# A nanobody against a Cro/C1-type helix-turn-helix protein

The starting design is a 113-residue nanobody that meets its target with both its CDR loops and its framework. The target is a Cro/C1-type HTH DNA-binding domain-containing protein from Parapedobacter koreensis, possibly just one domain of it.

Target sequence: MIIIFFKSYFYGCDYRQMALKQETLTPLGYYLAKKPVSKSKLGRMTGITKDRVGNLCNNIKSKPTIEEVYLIGLAVDGTYEKLMEYLCDGIELRPESEWDVTNAKEDY

Starting nanobody: DVQLVESGGGLVQPGGSLRLSCAASESLFRGSHMAWYRQGPGEQRELVAVIRYRGGTDYADSVKGRFTISRDNAKNMVYLLMSNLRPEDTAVYYCNRLGGNPWGQGTQVTVSS

This is the structural model for those sequences.
């Protein structure tokens, strides 16, 4: 059970040092828990502080910036796209039928 | 006001099965990775299974192969099918998005002979 998080190895977020709680683990925290990049190395690669990473991993109100997502993605995946798709899963444009609707009654 | 309602818990014998349900508000559910958690007596709430909005799943090793998480995005529902239940699965089960807050009341599962 905890193995889902800790089998991802301790190379990602250092769960012991960040006092990570499973119940408040954010989507980003869960993602990083499965990656073989240590918190220290992540900090060196991205310039994102240890405290900021910990907050992003365990506080749902703490939202990563676009730059942070880009840098974290590069650091753990070699590309930003996998992390972006993961974090934005289920976010969709409005139905295409709504894209070109004008206020036709007012146009007359 | 109420954002999460868990149901389907009960008393079951070892080896039995239960299906838990979670009704979530649209605002909590839409675009969210959903999860089931459980909390035994005197323990911290622990993550059991996770499902992405588009259906990818992952499980704690202790339940892999026995539990199946699923979701119905049209109805804002999440389910946990629990099979081959063991006494150590006894807990209050909660659903939520990853990140938590707020929490529902949970549903009690008791596995006992």
């Amino acid at each position: 059970m905890i193995i889902i998080f800790f089998k991802s190895y301790f190379y990602g977020c250092d769960y012991r040092q960040m006092a990570l709680k499973q119940e408040t683990l954010t989507p980003l925290g869960y993602y990083l828990a499965k990656k073989p990049v240590s918190k220290s190395k992540l900090g060196r690669m991205t310039g994102i502080t240890k405290d900021r990473v910990g907050n992003l991993c365990n506080n749902i109100k703490s939202k990563p910036t676009i730059e942070e997502v880009y840098l974290i993605g590069l650091a753990v995946d070699g590309t930003y796209e996998k992390l972006m798709e993961y974090l934005c899963d289920g976010i969709e444009l409005r139905p295409e039928s709504e894209w070109d609707v004008t206020n036709a009654k007012e146009d007359y | 006001d109420v954002q999460l309602v868990e149901s389907g818990g009960g008393l079951v014998q070892p080896g039995g099965s239960l299906r838990l349900s979670c009704a979530a508000s649209e605002s909590l559910f839409r675009g969210s990775h959903m999860a089931w958690y459980r909390q035994g007596p005197g323990e911290q709430r622990e993550l059991v299974a996770v499902i992405r909005y588009r259906g990818g799943t992952d499980y704690a090793d202790s339940v892999k192969g026995r539990f199946t998480i699923s979701r119905d995005n049209a109805k804002n529902m999440v389910y946990l099918l629990m099979s081959n239940l063991r006494p150590e699965d006894t807990a209050v089960y909660y659903c939520n998005r990853l990140g938590g807050n707020p929490w529902g009341q949970g549903t009690q599962v008791t596995v006992s002979s």

Numbering runs sequentially along each chain, without an antibody scheme. All structures and binding changes here are computed by a model, not measured.

The binder's H33, L47, V50 and L98 cover a helical patch formed by the target's P27, Y30 and Y86. In CDR2, R52, Y53 and R54 gather around the target's loop residue D89, while D58 reaches the target's Y30 and K34. The framework's Y37, R45 and W103 surround the target's E23, and G99 in CDR3 hydrogen-bonds backbone to backbone with the target's L25.

## The helical patch and its edges

The first mutant combines R54K and L98I. R54 forms a salt bridge with the target's D89, and L98 rests on the target's P27 and Y30. Relative to the start, the pair is predicted to strongly disfavor complex formation. The model finds no reliable pose, so contacts cannot say why these conservative changes fare so poorly.

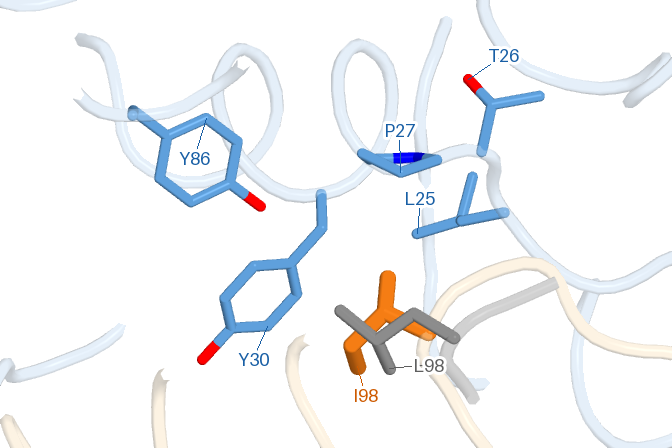
L98I beside the target's P27 and Y30, with the old side chain gray, the new one orange and target residues blue. These views use one predicted model apiece and draw its polar contacts as dashes; a bond that most other predictions lack is treated as absent in the text.

Next come H33F in CDR1 and R52S. H33 touches the target's P27 and Y86 and hydrogen-bonds to the latter's backbone, while R52 lies against Y86 and pairs with D89. Per the model, binding moves upward, and both mutations carry forward. F33 gives up the hydrogen bond but spans the target's P27, Y86 and D89. S52 only grazes D89, and L98 gains the target's T26. A nonpolar ring may suit this patch, though the serine could share the credit.

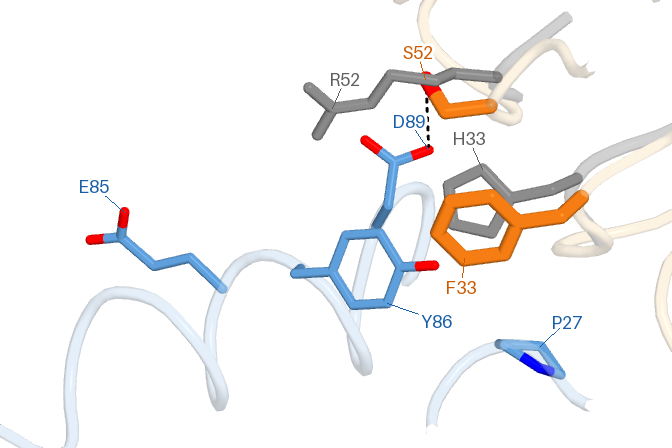
H33F and R52S near the target's P27, Y86 and D89.

D58E is then paired with L98I. D58 touches the target's F10, hydrogen-bonds to Y30 and pairs with K34; L98 covers the target's T26, P27 and Y30. The predicted result is much weaker binding than the best design so far, with no dependable pose. Isoleucine's branch near the backbone may fit badly, but it has not been tested alone.

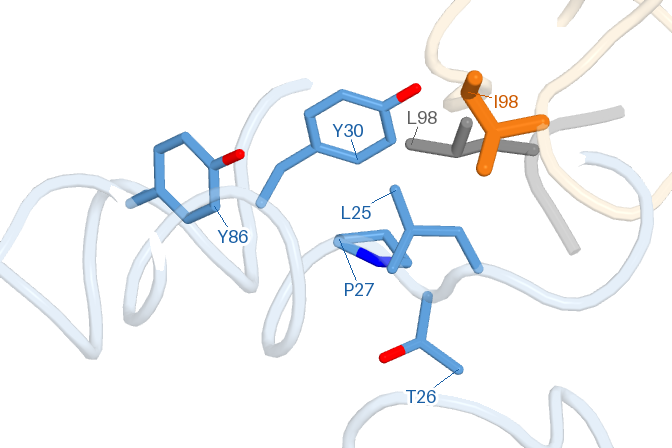
L98I next to the target's T26, P27 and Y30.

Y59L and G99L alter a CDR2 tyrosine that brushes the target's F10 and the glycine bonded to the target's L25. This mutant likely ranks far below the best design so far. The model cannot place it with confidence. A side chain at 99 might obstruct the close approach of the backbones.

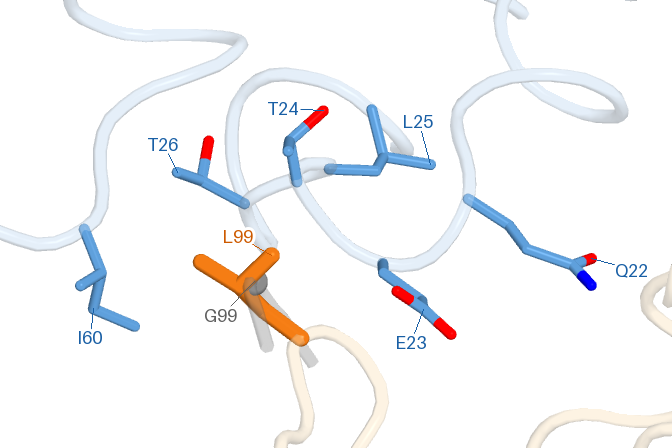
G99L by the target's T24, L25 and T26.

## CDR2 and the D89 loop

F33W enlarges the ring on the target's P27, Y86 and D89. It comes with R54P, replacing an arginine that now bridges to the target's E92 and bonds to D89 through its backbone. The pair seems to hurt predicted binding badly, and no convincing pose emerges. Proline lacks a backbone NH to donate, and tryptophan may be too bulky.

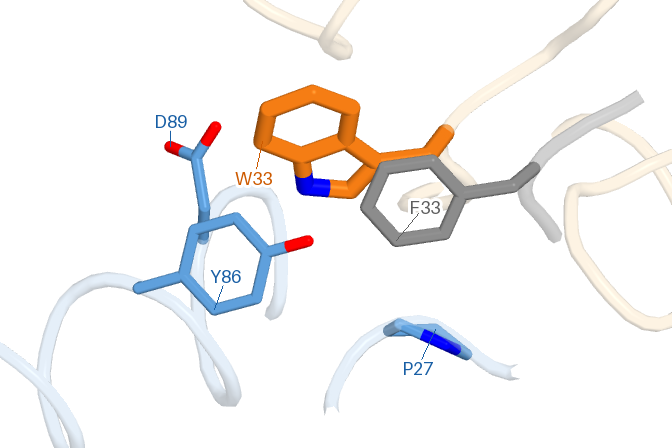
F33W near the target's P27, Y86 and D89.

R54S changes that same arginine, and G56K replaces a glycine with no steady target contact. Relative to the best design so far, the model suggests they favor complex formation, so both are kept. S54 retains the backbone bond to the target's D89 and adds one from its hydroxyl, while K56 forms a salt bridge there. Y53 stops packing against D89. The aspartate may prefer short donors nearby, with positive charge arriving from farther along the loop.

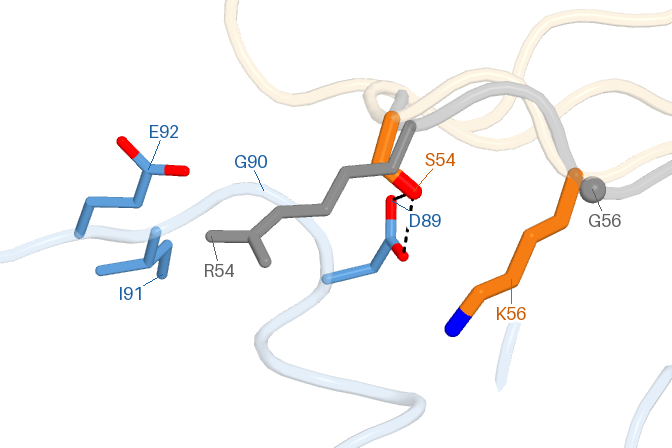
R54S and G56K beside the target's D89, G90 and E92.

F33H and S54R restore starting residues, replacing the ring on the target's P27 and Y86 and the serine bonded to D89. Modelled binding moves downward. H33 regains its bond to the target's Y86 backbone, R54 pairs with D89, and Y53 leans on D89 again. These recovered contacts apparently do not repay the loss of phenylalanine and serine.

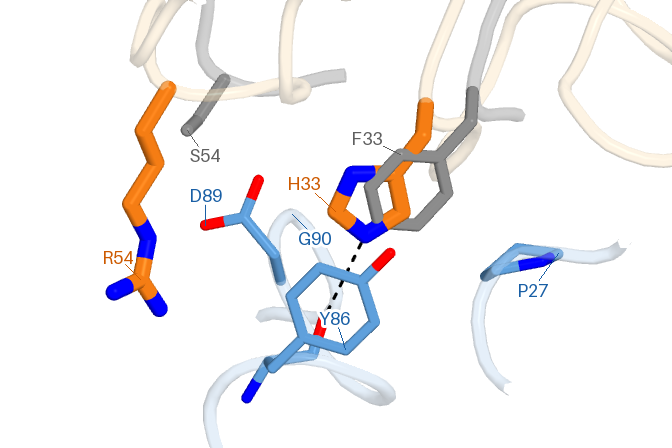
F33H and S54R with the target's P27, Y86 and D89.

## The surface around Y30

L98N and G99Q put polar side chains where leucine covers the target's T26, P27 and Y30 and glycine meets L25. The expected result is far weaker binding, with no trustworthy pose. Lost nonpolar packing and crowding of the backbone are both plausible causes.

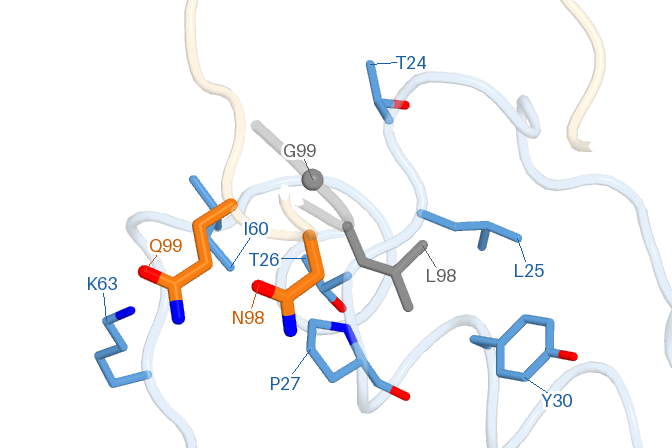
L98N and G99Q, laid onto the earlier design's pose, near the target's L25, P27 and Y30.

D58M removes the carboxylate that bonds to the target's Y30 and K34, and Y59S changes a residue now without steady contact. The mutant likely ranks well below the best design so far. The pose shifts: M58 still touches the target's Y30 and K34 but loses the polar bonds, and S59 stays out of contact. Those bonds may help hold the binder in position.

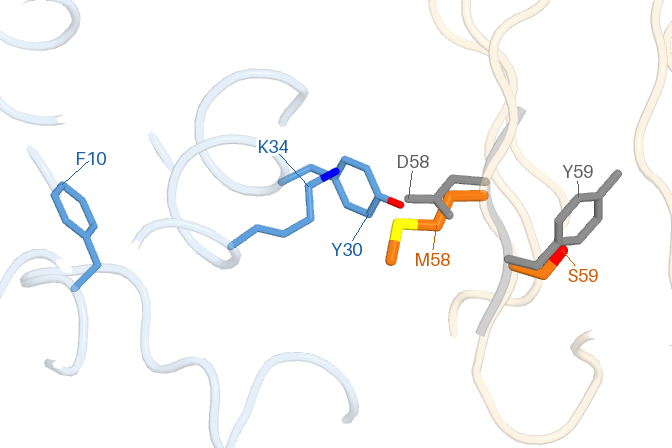
D58M and Y59S near the target's F10, Y30 and K34.

F33H returns, this time with S52T. F33 sits on the target's P27 and Y86, and S52 now hydrogen-bonds to D89. The prediction is that they hurt binding. H33 bonds to the target's Y86 backbone and touches P27 and D89, but T52 hardly reaches D89 and L98 loses the target's T26. Threonine's extra methyl may misalign its hydroxyl, although histidine could also be responsible.

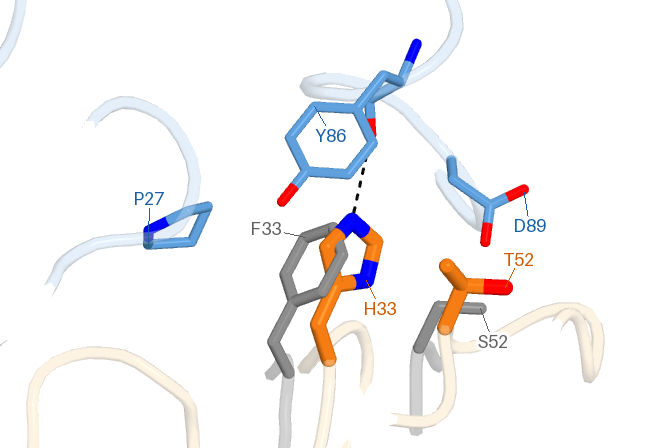
F33H and S52T beside the target's P27, Y86 and D89.

D58E and L98R lengthen the residues on either side of the target's Y30, where D58 also holds K34 and L98 covers T26 and P27. Complex formation is predicted to be strongly disfavored. In a shifted pose, E58 keeps the target's Y30 but loses K34, and R98 reaches the target's L20 backbone. L47 and R97 gain contacts with the target's K21 and I60, respectively, but L47 and V50 leave Y30. The longer side chains may pry the binder off that tyrosine.

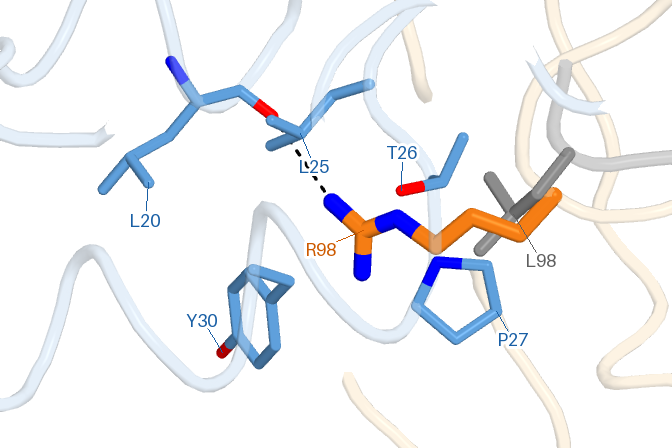
L98R with the target's L20, T26, P27 and Y30.

Y59K and L98Y change the uninvolved tyrosine and the leucine on the target's T26, P27 and Y30. Per the model, binding falls sharply, and the pose is unresolved. A rigid ring may not fit at 98, though an indirect effect from 59 is possible.

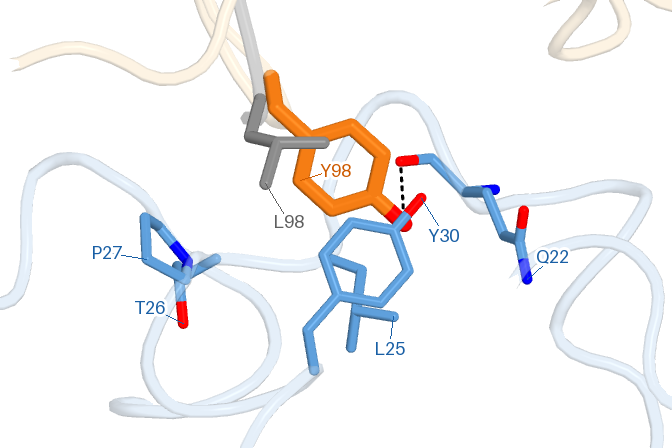
L98Y near the target's T26, P27 and Y30.

F33H and G99V replace the ring on the target's P27 and Y86 and the glycine against L25. They produce much weaker predicted binding and no credible pose. Other F33H mutants keep a pose, which casts suspicion on the valine.

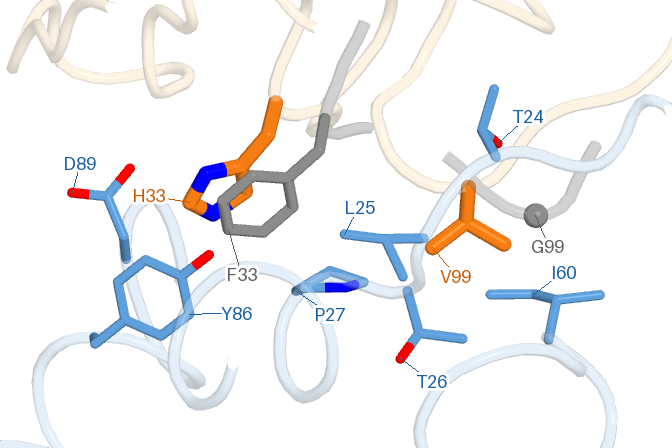
G99V and F33H with the target's L25, P27 and Y86.

## The CDR2 turn and its neighbors

L28I changes a CDR1 residue with no steady target contact, and Y53P replaces a tyrosine whose backbone bonds to the target's D89. The mutant likely ranks above the best design so far and takes its place. I28 stays clear of the target, P53 trades the bond for packing against D89, and R97 picks up the target's I60. Proline may steady the turn between the serines, but its effect cannot be separated from L28I.

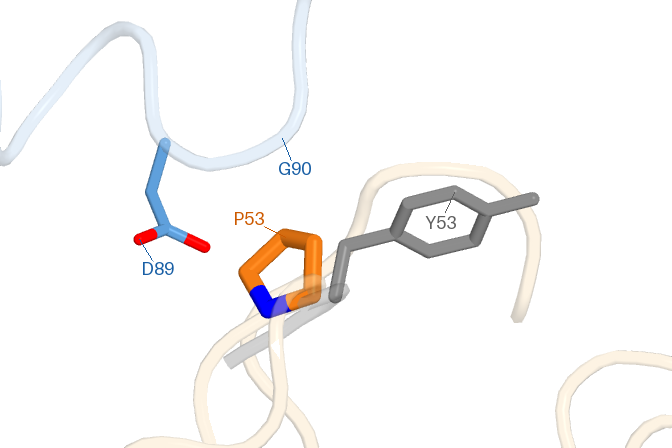
Y53P beside the target's D89 and G90.

S52H and S54R replace both serines bonded to the target's D89. They seem to hurt modelled binding greatly. H52 lies against the target's Y86 instead, and R54 pairs with D89 and touches G90. Meanwhile K56 loses its salt bridge, and R97 leaves the target's I60. Larger side chains probably disrupt the compact arrangement around the aspartate.

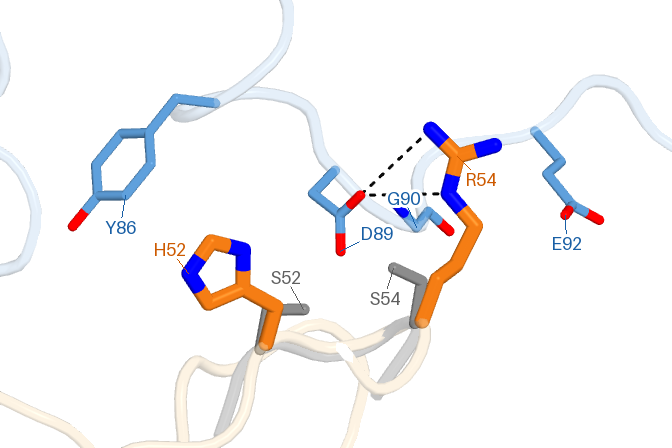
S52H and S54R near the target's Y86, D89 and G90.

V50R and P53K add positive charges where valine touches the target's Y30 and proline touches D89. The model suggests they strongly disfavor complex formation. R50 adds a hydrogen bond to the target's Y30, K53 touches G90 rather than D89, and R97 loses the target's I60. Burying an arginine or loosening the turn could outweigh the new bond.

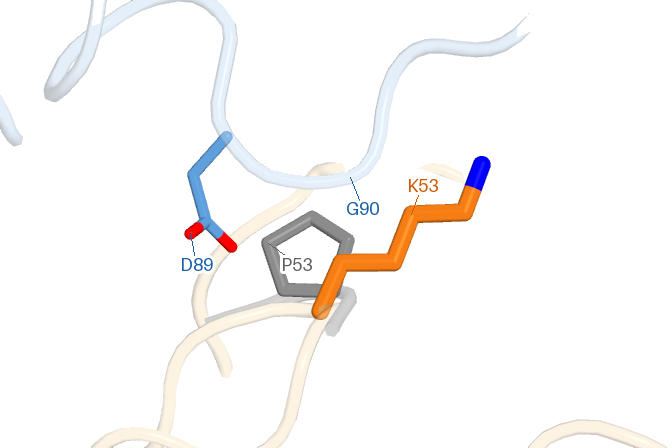
P53K beside the target's D89 and G90.

K56S removes the lysine paired with the target's D89, and L98M changes the leucine on the target's T26, P27 and Y30. Predicted binding moves neither up nor down to any real degree, so neither is kept. S56 makes no steady contact, while M98 preserves leucine's contacts, perhaps because it is flexible and nonpolar. E46 and L47 engage the target's K21, possibly offsetting the lost bridge and the lost packing of R45 and R97.

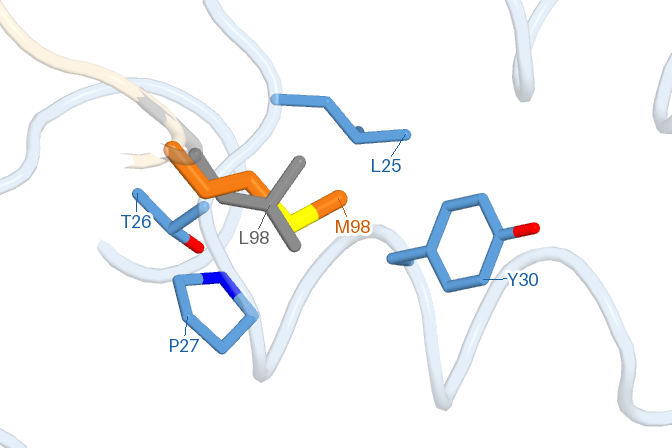
L98M with the target's T26, P27 and Y30.

## What this target wants

The best design overall carries L28I, H33F, R52S, Y53P, R54S and G56K. It has a confidently modelled interface and is predicted to bind far better than the start.

Final nanobody: DVQLVESGGGLVQPGGSLRLSCAASESIFRGSFMAWYRQGPGEQRELVAVISPSGKTDYADSVKGRFTISRDNAKNMVYLLMSNLRPEDTAVYYCNRLGGNPWGQGTQVTVSS

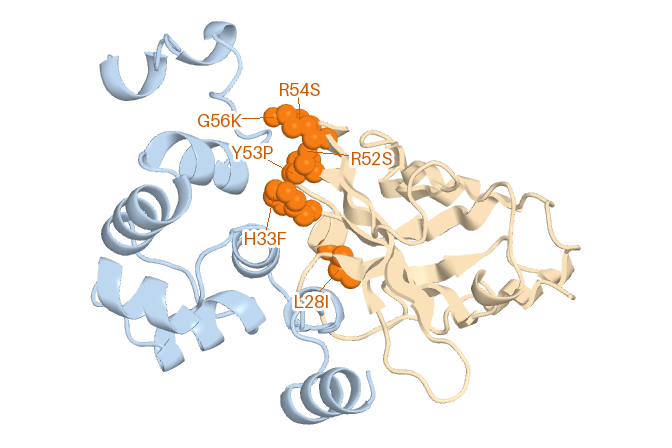
The final complex, with the target pale blue, the binder pale orange and side chains that differ from the start as orange spheres.

The predictions favor nonpolar cover for the target's P27, Y30 and Y86: phenylalanine at binder position 33, L47 and V50, and leucine or perhaps methionine at 98. Around the target's D89, they favor serines at 52 and 54 flanking a proline, with lysine at 56 supplying a salt bridge that may be dispensable. They also favor keeping D58 for the target's Y30 and K34, and G99 for its L25 backbone. The framework's Y37, R45 and W103 still hold the target's E23, though they were never varied.

Since mutations always came in pairs, the warnings are inferences. The predictions argue against any side chain tried at 99, beta-branched, polar or aromatic residues at 98, longer residues at 58, arginine at 50, and bulk at 52 and 54.